User: The target is a bacterial HTH cro/C1-type domain-containing protein.

Target sequence: MLNRVKLFRIEKNLSQKKLAELVGVTRQTIGLIEKGQYNPTLHLCLQICYQLDKTLDQVFWIDQSEARKVEKS

Starting antibody Fv, each chain numbered sequentially: VH: QITLKESGPTLVKPTQTLTLTCTFSGFSLSESDLFVSWIRQPPGKALEWLALIFVYDKVYNNPSLKSRLTVTKDTSKNQVVLTMTNMDPVDTATYYCARPADAFFLEYWGQGTLVTVSS VL: DIQMTQSPSSLSTSVGDRVTITCRASQGDDDELAWYQQKPGKAPKLLIYEADILHSGVASRFSGSGSGTDFTFTISSLQPEDVATYFCQQSLRGTMTFGQGTKLEIK

Predicted structure:
């Protein structure tokens, strides 16, 4: 899922490890989220947004065409 | 398609202030596209990171040099400016500007400019 | 403060040989490690980013691996044009640290 987690995490002077601790996931999970290779739950998205002092649409914006895609391997 | 070029003096006397400009060439860039890191390399030595100007004009500096460094950007000219005060012969180096592909991985580098500090 | 320890400092080997260079970071808070190639008188060229992602247009004989504090850069079959200095770079919270470099030569 396309996002700006890495951008705003760095703006807040946070490591992946520290953000992971704050939202209750592993550092590896934050890394996968930042690469767009993990689809977080809405609850996790909100927790991340609260830590970054941002809204969902600032951090987790996808184009409508991307939202309609069927997941493929 | 994006190129960077450093410009400024090649010879500076001790105690003087160095001002270097990094100019982007190519298409017009938005404010969000002017991420620039400054790096230097003394002849025959390792690279040393100096500073990064980031989104919303956030500046990160090498802690050992932060009192000497100022970094600003001018999006209307596609330029980023480094100012380094109180130059010393140990500051003789090739100075590079580089743009991150992803905040912290330097995909685009300028050619570099050698700055010599001597009387 | 990140400290980067790169090994070896120099390496001389033959065309076709496998080359391995290691980089150790003092902290494992991020997996934001890159590998660069620098030829004399030239700016560095990005080869690998995020520890293991090959940058666009870089030959497939180059690869990277590792996570946390220990990272490895490999050339699977050394070519004459690969003579250069190689170095790692890590970032933590907007700061950058470079390894001291490994000079690669062909004997």
């Amino acid at each position: 899922m396309l996002n700006r987690v890495k951008l705003f995490r760095i703006e807040k002077n946070l490591s992946q490890k520290k953000l992971a601790e704050l939202v209750g996931v592993t550092r590896q999970t934050i890394g996968l989220i930042e690469k767009g290779q993990y689809n977080p739950t809405l609850h996790l998205c909100l927790q991340i947004c609260y830590q970054l002092d941002k809204t969902l649409d600032q951090v987790f914006w996808i184009d409508q065409s991307e939202a309609r895609k069927v997941e493929k391997s | 398609q994006i190129t960077l070029k450093e410009s400024g003096p090649t010879l500076v006397k001790p105690t003087q202030t160095l001002t270097l400009t990094c100019t982007f060439s190519g298409f017009s860039l938005s404010e969000s596209d002017l991420f620039v890191s400054w790096i230097r390399q003394p002849p025959g030595k390792a690279l040393e990171w100096l500073a990064l100007i980031f989104v919303y004009d956030k500046v990160y500096n090498n802690p050992s040099l932060k009192s000497r460094l100022t970094v600003t950007k001018d999006t209307s000219k596609n330029q980023v400016v480094l100012t380094m005060t109180n130059m010393d012969p140990v500051d003789t180096a090739t100075y590079y500007c580089a743009r991150p592909a992803d905040a912290f991985f330097l995909e685009y580098w300028g050619q570099g400019t050698l700055v010599t500090v001597s009387s | 403060d990140i400290q980067m320890t790169q090994s070896p400092s120099s390496l001389s080997t033959s065309v076709g040989d496998r080359v391995t260079i290691t980089c150790r970071a003092s902290q494992g808070d991020d997996d934001e490690l890159a590998w660069y190639q620098q030829k004399p008188g030239k700016a560095p060229k990005l080869l690998i980013y995020e520890a293991d992602i090959l940058h666009s247009g870089v030959a497939s004989r180059f690869s990277g691996s590792g996570s946390g504090t220990d990272f490895t850069f490999t050339i699977s079959s050394l070519q004459p044009e690969d003579v250069a200095t190689y170095f790692c770079q890590q970032s933590l919270r907007g700061t950058m640290t470079f390894g001291q470099g490994t000079k690669l030569e062909i004997k």

Model: All structures and binding outcomes here are computed, and none has been measured experimentally.

User: What happens with VH Y to K at position 56, VH D to S at position 102 and VL G to K at position 94?

Model: The starting antibody has no reliable placement on the target, so its contacts are unknown. Predicted binding is reduced. This candidate also lacks a trustworthy pose, leaving the cause open.

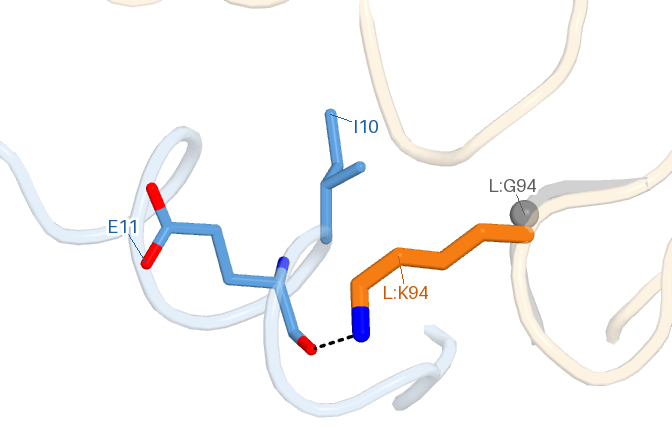
VL G to K at position 94 near target I10 and E11, with the parent overlaid on the candidate's pose (old side chain gray, new orange, target blue). Throughout, dashed lines are the polar contacts of just the one model drawn; the text follows the consensus of the predictions, so the two can differ.

User: What about VH F to V at position 104, VL D to I at position 29 and VL D to T at position 31?

Model: The old contacts are again unknown, and predicted affinity is lower. Losing two negative charges might matter, but no dependable structure supports that.

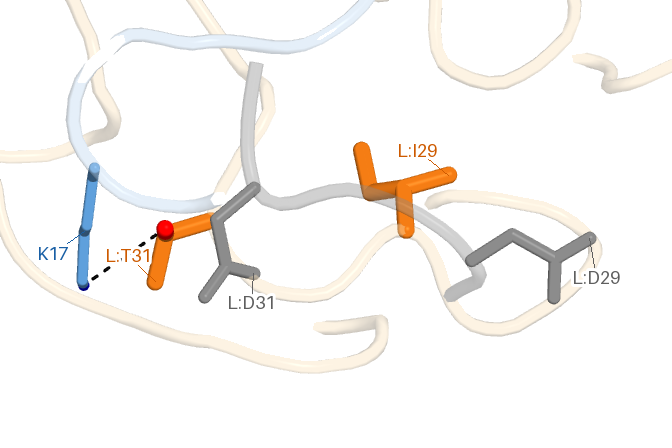
VL D to I at position 29 and D to T at position 31 near target K17, with the parent overlaid.

User: And VH F to L at position 35, VH V to Q at position 55 and VL D to E at position 29?

Model: These residues have no established partners. The modelled interaction gets weaker, with placement too uncertain to say why.

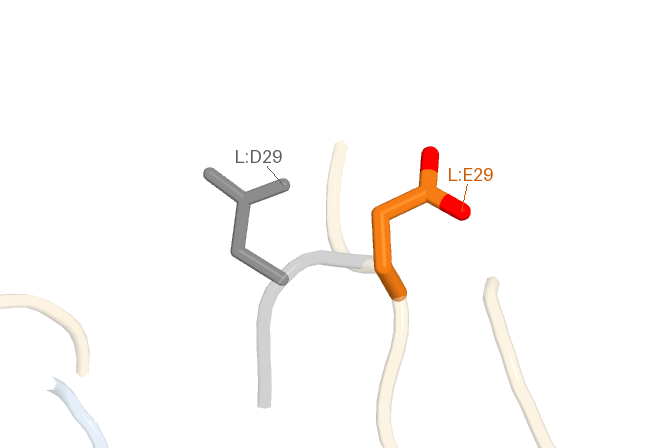
VL D to E at position 29, with the parent overlaid and no target residue nearby.

User: How about VH Y to F at position 56, VL G to D at position 28 and VL E to R at position 50?

Model: What the originals touch is unresolved. The set is predicted to diminish binding and yields no credible contacts to interpret.

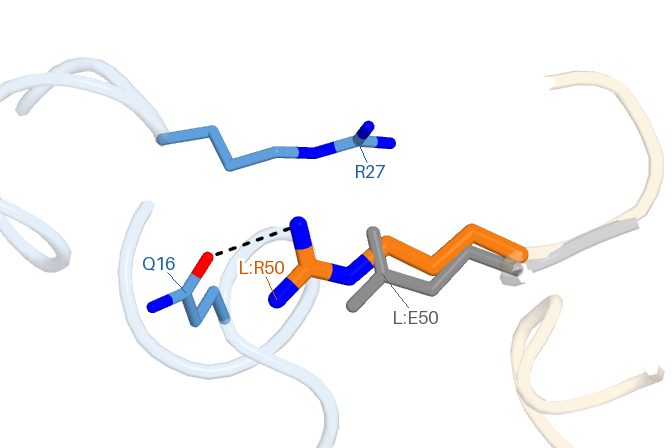
VL E to R at position 50 near target Q16 and R27, with the parent overlaid.

User: What of VH Y to N at position 56, VH F to L at position 104 and VL E to A at position 50?

Model: Their original partners are likewise unknown. Predicted binding is reduced, without a structural explanation, so the starting antibody remains the parent sequence.

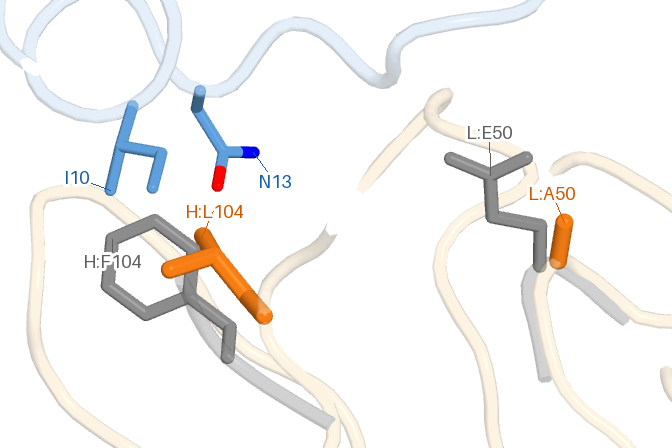
VH F to L at position 104 and VL E to A at position 50 near target I10 and N13, with the parent overlaid.

User: What follows from VH Y to F at position 60, VL L to Y at position 92 and VL R to V at position 93?

Model: No earlier contacts can be assigned. Predicted affinity is higher, and this becomes the parent sequence. A credible pose emerges: VH F60 rests against target I10, VL Y92 against target S15, and VL V93 along the target loop of N13, L14 and S15. Shedding a hydroxyl and a long, charged side chain may allow closer packing, though no substitution can be credited alone.

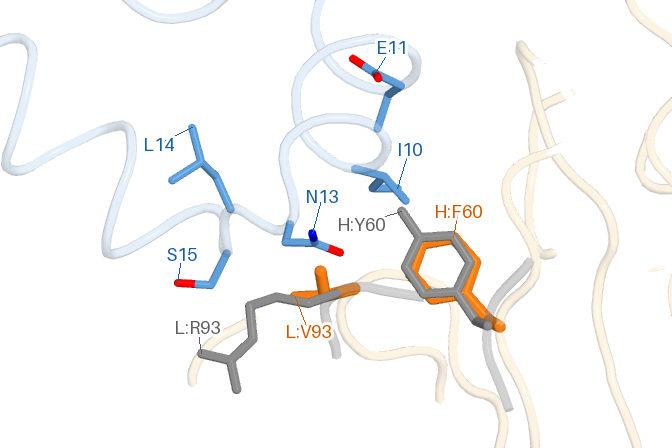
VL R to V at position 93 and VH Y to F at position 60, with target I10, E11 and N13 to S15.

User: And VH S to V at position 32, VL D to I at position 29 and VL V to L at position 93?

Model: VH S32 has no consistent partner, VL D29 grazes target Q16, K17 and R27, and VL V93 lies along the target loop. The modelled interaction gets weaker and the pose becomes uncertain. Leucine may fit the loop poorly, or the nearby basic residues may favor keeping aspartate.

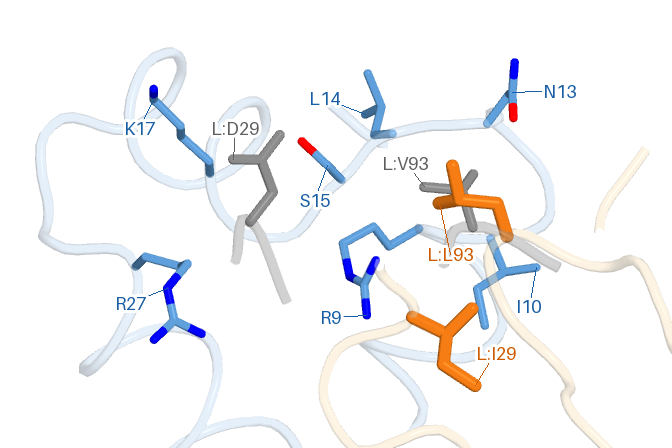
VL V to L at position 93 and D to I at position 29, with target residues including N13 to S15, K17 and R27.

User: What about VH F to Y at position 54, K to V at position 58 and D to I at position 102?

Model: VH F54 sits against target L7, I10 and E11, VH K58 hydrogen-bonds to target N13, and VH D102 brushes target K6. Predicted affinity is far lower, and no reliable pose remains. Adding a hydroxyl at a largely nonpolar patch and removing a hydrogen bond are both plausible costs.

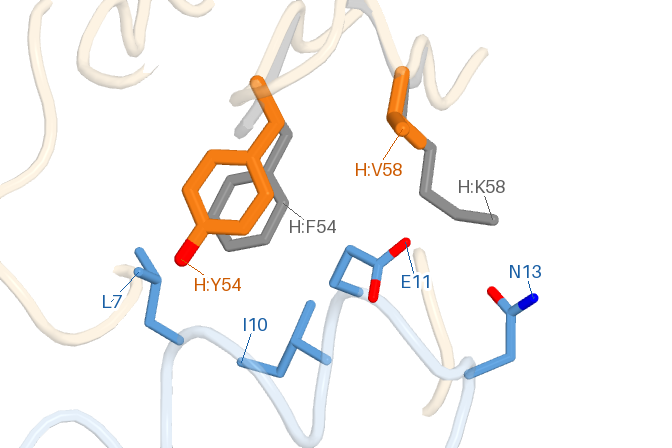
VH F to Y at position 54 and K to V at position 58, overlaid on the parent's pose with target L7, I10, E11 and N13.

User: How do VH D to N at position 102, A to V at position 103 and F to V at position 104 fare?

Model: In this CDR-H3 stretch, VH D102 and A103 skim target K6, while VH F104 presses on target K6 and I10. Predicted binding is improved, and all three carry forward. VH N102 now meets target K6 and VH V103 covers target L7 and I10, while VH V104 only grazes target I10. Target K35 gains a backbone hydrogen bond with VL E50 and a salt bridge with VL D52. Redistributing the loop's bulk may let VL settle closer.

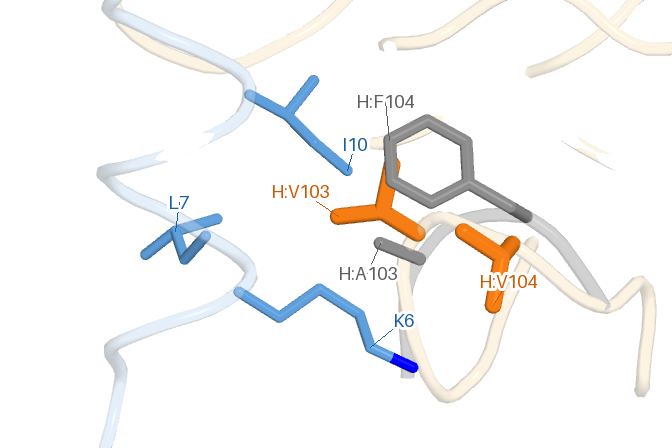
VH A to V at position 103 and F to V at position 104, with target K6, L7 and I10.

User: And VH V to K at position 55 with V to W at position 103?

Model: VH V55 contacts target L7 and E11, and VH V103 contacts target L7 and I10. The modelled interaction gets much weaker. VH K55 retains only target L7, and VH W103 shifts to target K6. VH F35, Y56 and N102 lose their packing against target L7, E11 and K6, respectively. The larger side chains probably disturb the fit along this helix.

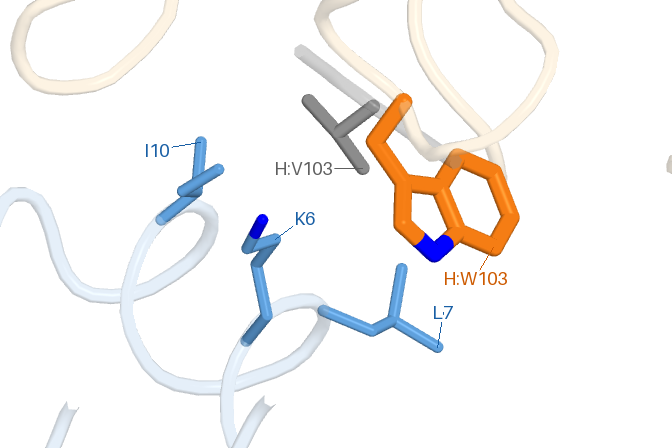
VH V to W at position 103, with target K6, L7 and I10.

User: What about VH K to N at position 58, VH F to L at position 60 and VL G to I at position 94?

Model: VH K58 hydrogen-bonds to target N13 and the backbone of target E11. Target I10 lies against VH F60 and lightly touches VL G94. Predicted binding is sharply reduced, with no dependable placement. The shorter VH side chains may not reach their partners, or isoleucine may crowd the VL loop.

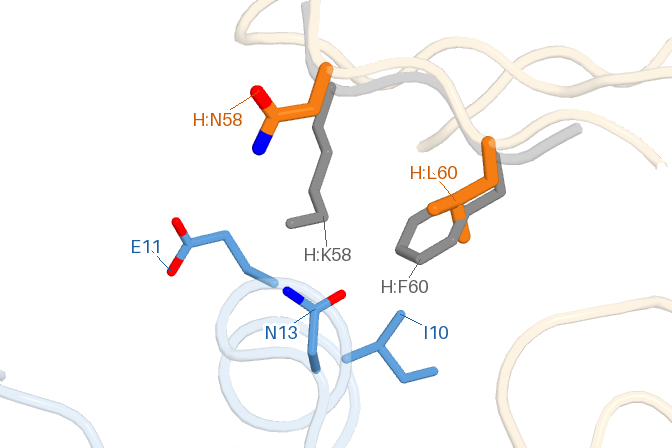
VH K to N at position 58 and F to L at position 60, overlaid on the parent's pose with target I10, E11 and N13.

User: How about VH S to V at position 32 and VL I to T at position 53?

Model: VH S32 makes no lasting contact, and VL I53 just reaches target Q37. Predicted binding is essentially unchanged, so the parent sequence stays. Neither new residue engages the target, suggesting little is at stake here.

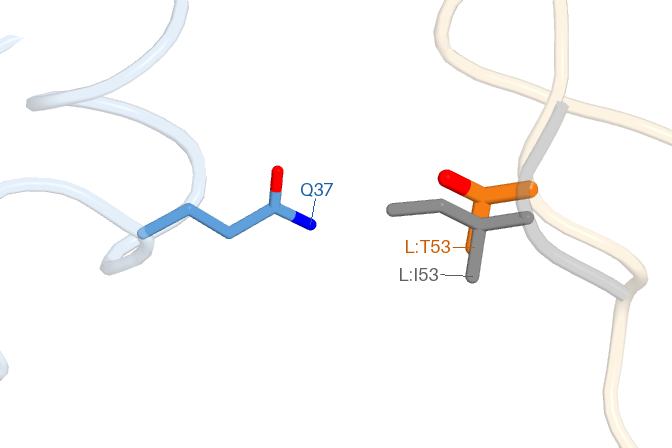
VL I to T at position 53, with target Q37.

User: What comes of VH Y to S at position 56, VH F to Y at position 105 and VL L to Y at position 33?

Model: VH Y56 leans on target E11, while the others lack steady partners. The combination is predicted to boost binding and becomes the parent sequence. VH S56 hydrogen-bonds to target E11, VH Y105 brushes target K6, and VL Y33 makes no regular contact. A small hydroxyl donor may suit the glutamate better than a ring, although that substitution is not isolated. The gain comes despite VH V55 losing target L7 and E11, and VH K58 losing its bond to target N13.

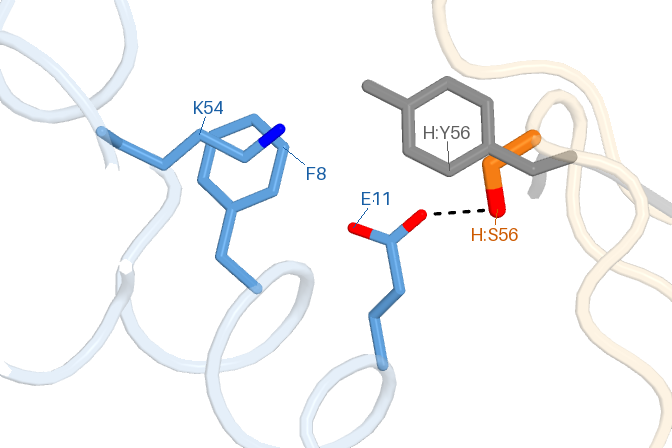
VH Y to S at position 56, with target F8, E11 and K54.

User: And VH F to Y at position 35, VL D to R at position 31 and VL Y to L at position 92?

Model: VH F35 rests on target L7, VL D31 forms a salt bridge with target R27, and VL Y92 meets target S15. Predicted affinity is much lower. VH Y35 scarcely reaches target L7, both new VL residues disengage, and VH F60 and VL V93 lose target I10. Repulsion between the arginines is a likely contributor, alongside poorer packing.

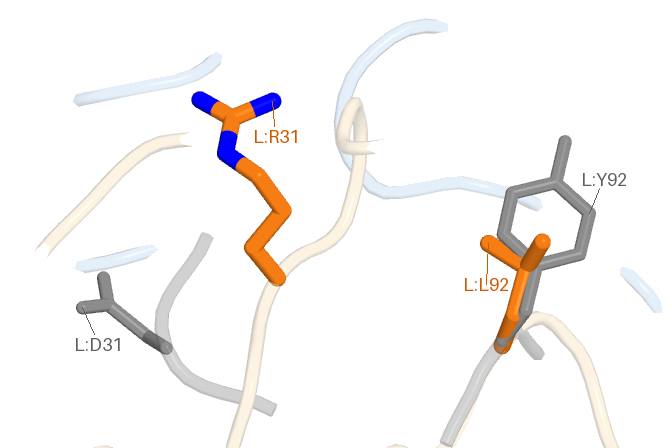
VL D to R at position 31 and Y to L at position 92, with the parent overlaid and no target residue nearby.

User: What about VL A to V at position 51 and H to L at position 55?

Model: Neither has a stable target contact. The modelled interaction gets stronger, and both are kept. The replacements also lack steady partners, so direct contacts do not explain the gain. They might help shape CDR-L2.

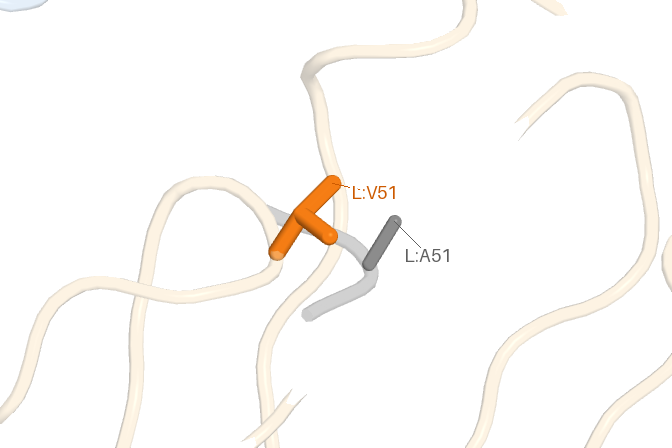
VL A to V at position 51, with no target residue nearby.

User: Which candidate is best overall?

Model: This one, with predicted binding far improved over the start and a moderately confident interface: VH: QITLKESGPTLVKPTQTLTLTCTFSGFSLSESDLFVSWIRQPPGKALEWLALIFVSDKVFNNPSLKSRLTVTKDTSKNQVVLTMTNMDPVDTATYYCARPANVVYLEYWGQGTLVTVSS VL: DIQMTQSPSSLSTSVGDRVTITCRASQGDDDEYAWYQQKPGKAPKLLIYEVDILLSGVASRFSGSGSGTDFTFTISSLQPEDVATYFCQQSYVGTMTFGQGTKLEIK

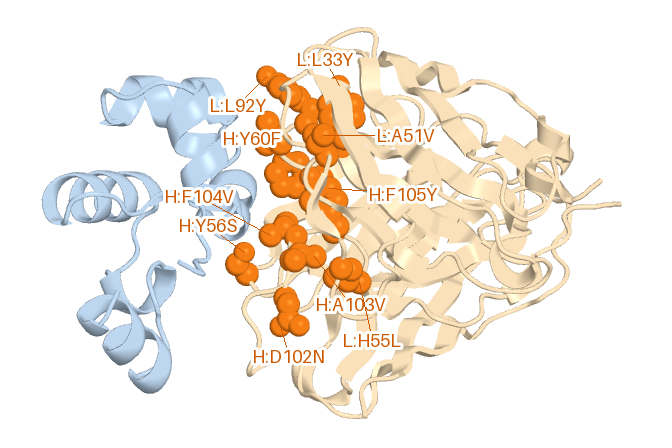
The final complex, with the target pale blue, the binder pale orange and side chains that differ from the start as orange spheres.

User: What does this target want from a binder?

Model: The predictions favor nonpolar cover over target L7 and I10, supplied by VH L34, F35, F54, F60 and V104. Around that patch, they favor a small hydrogen-bond donor at VH 56 for target E11, with VH K58 alongside, and an acid at VH 33 for target R4. Aromatic VL Y92 and compact VL V93 suit the target loop from N13 to S15.

They also favor an acidic VL surface. VL D30 and D31 pair with target R27, VL D31 and D52 with target K35, VL E32 with target K6 and R9, and VL E50 with target K6. More acid is not necessarily better, since VL E32 and E50 already lie near target E34.

The predictions argue against a positive charge at VL 31, large side chains at VH 55 and 103, added hydroxyls at VH 35 and 54, and shorter residues at VH 58 and 60. Because the substitutions come in groups, each single-position preference remains an inference.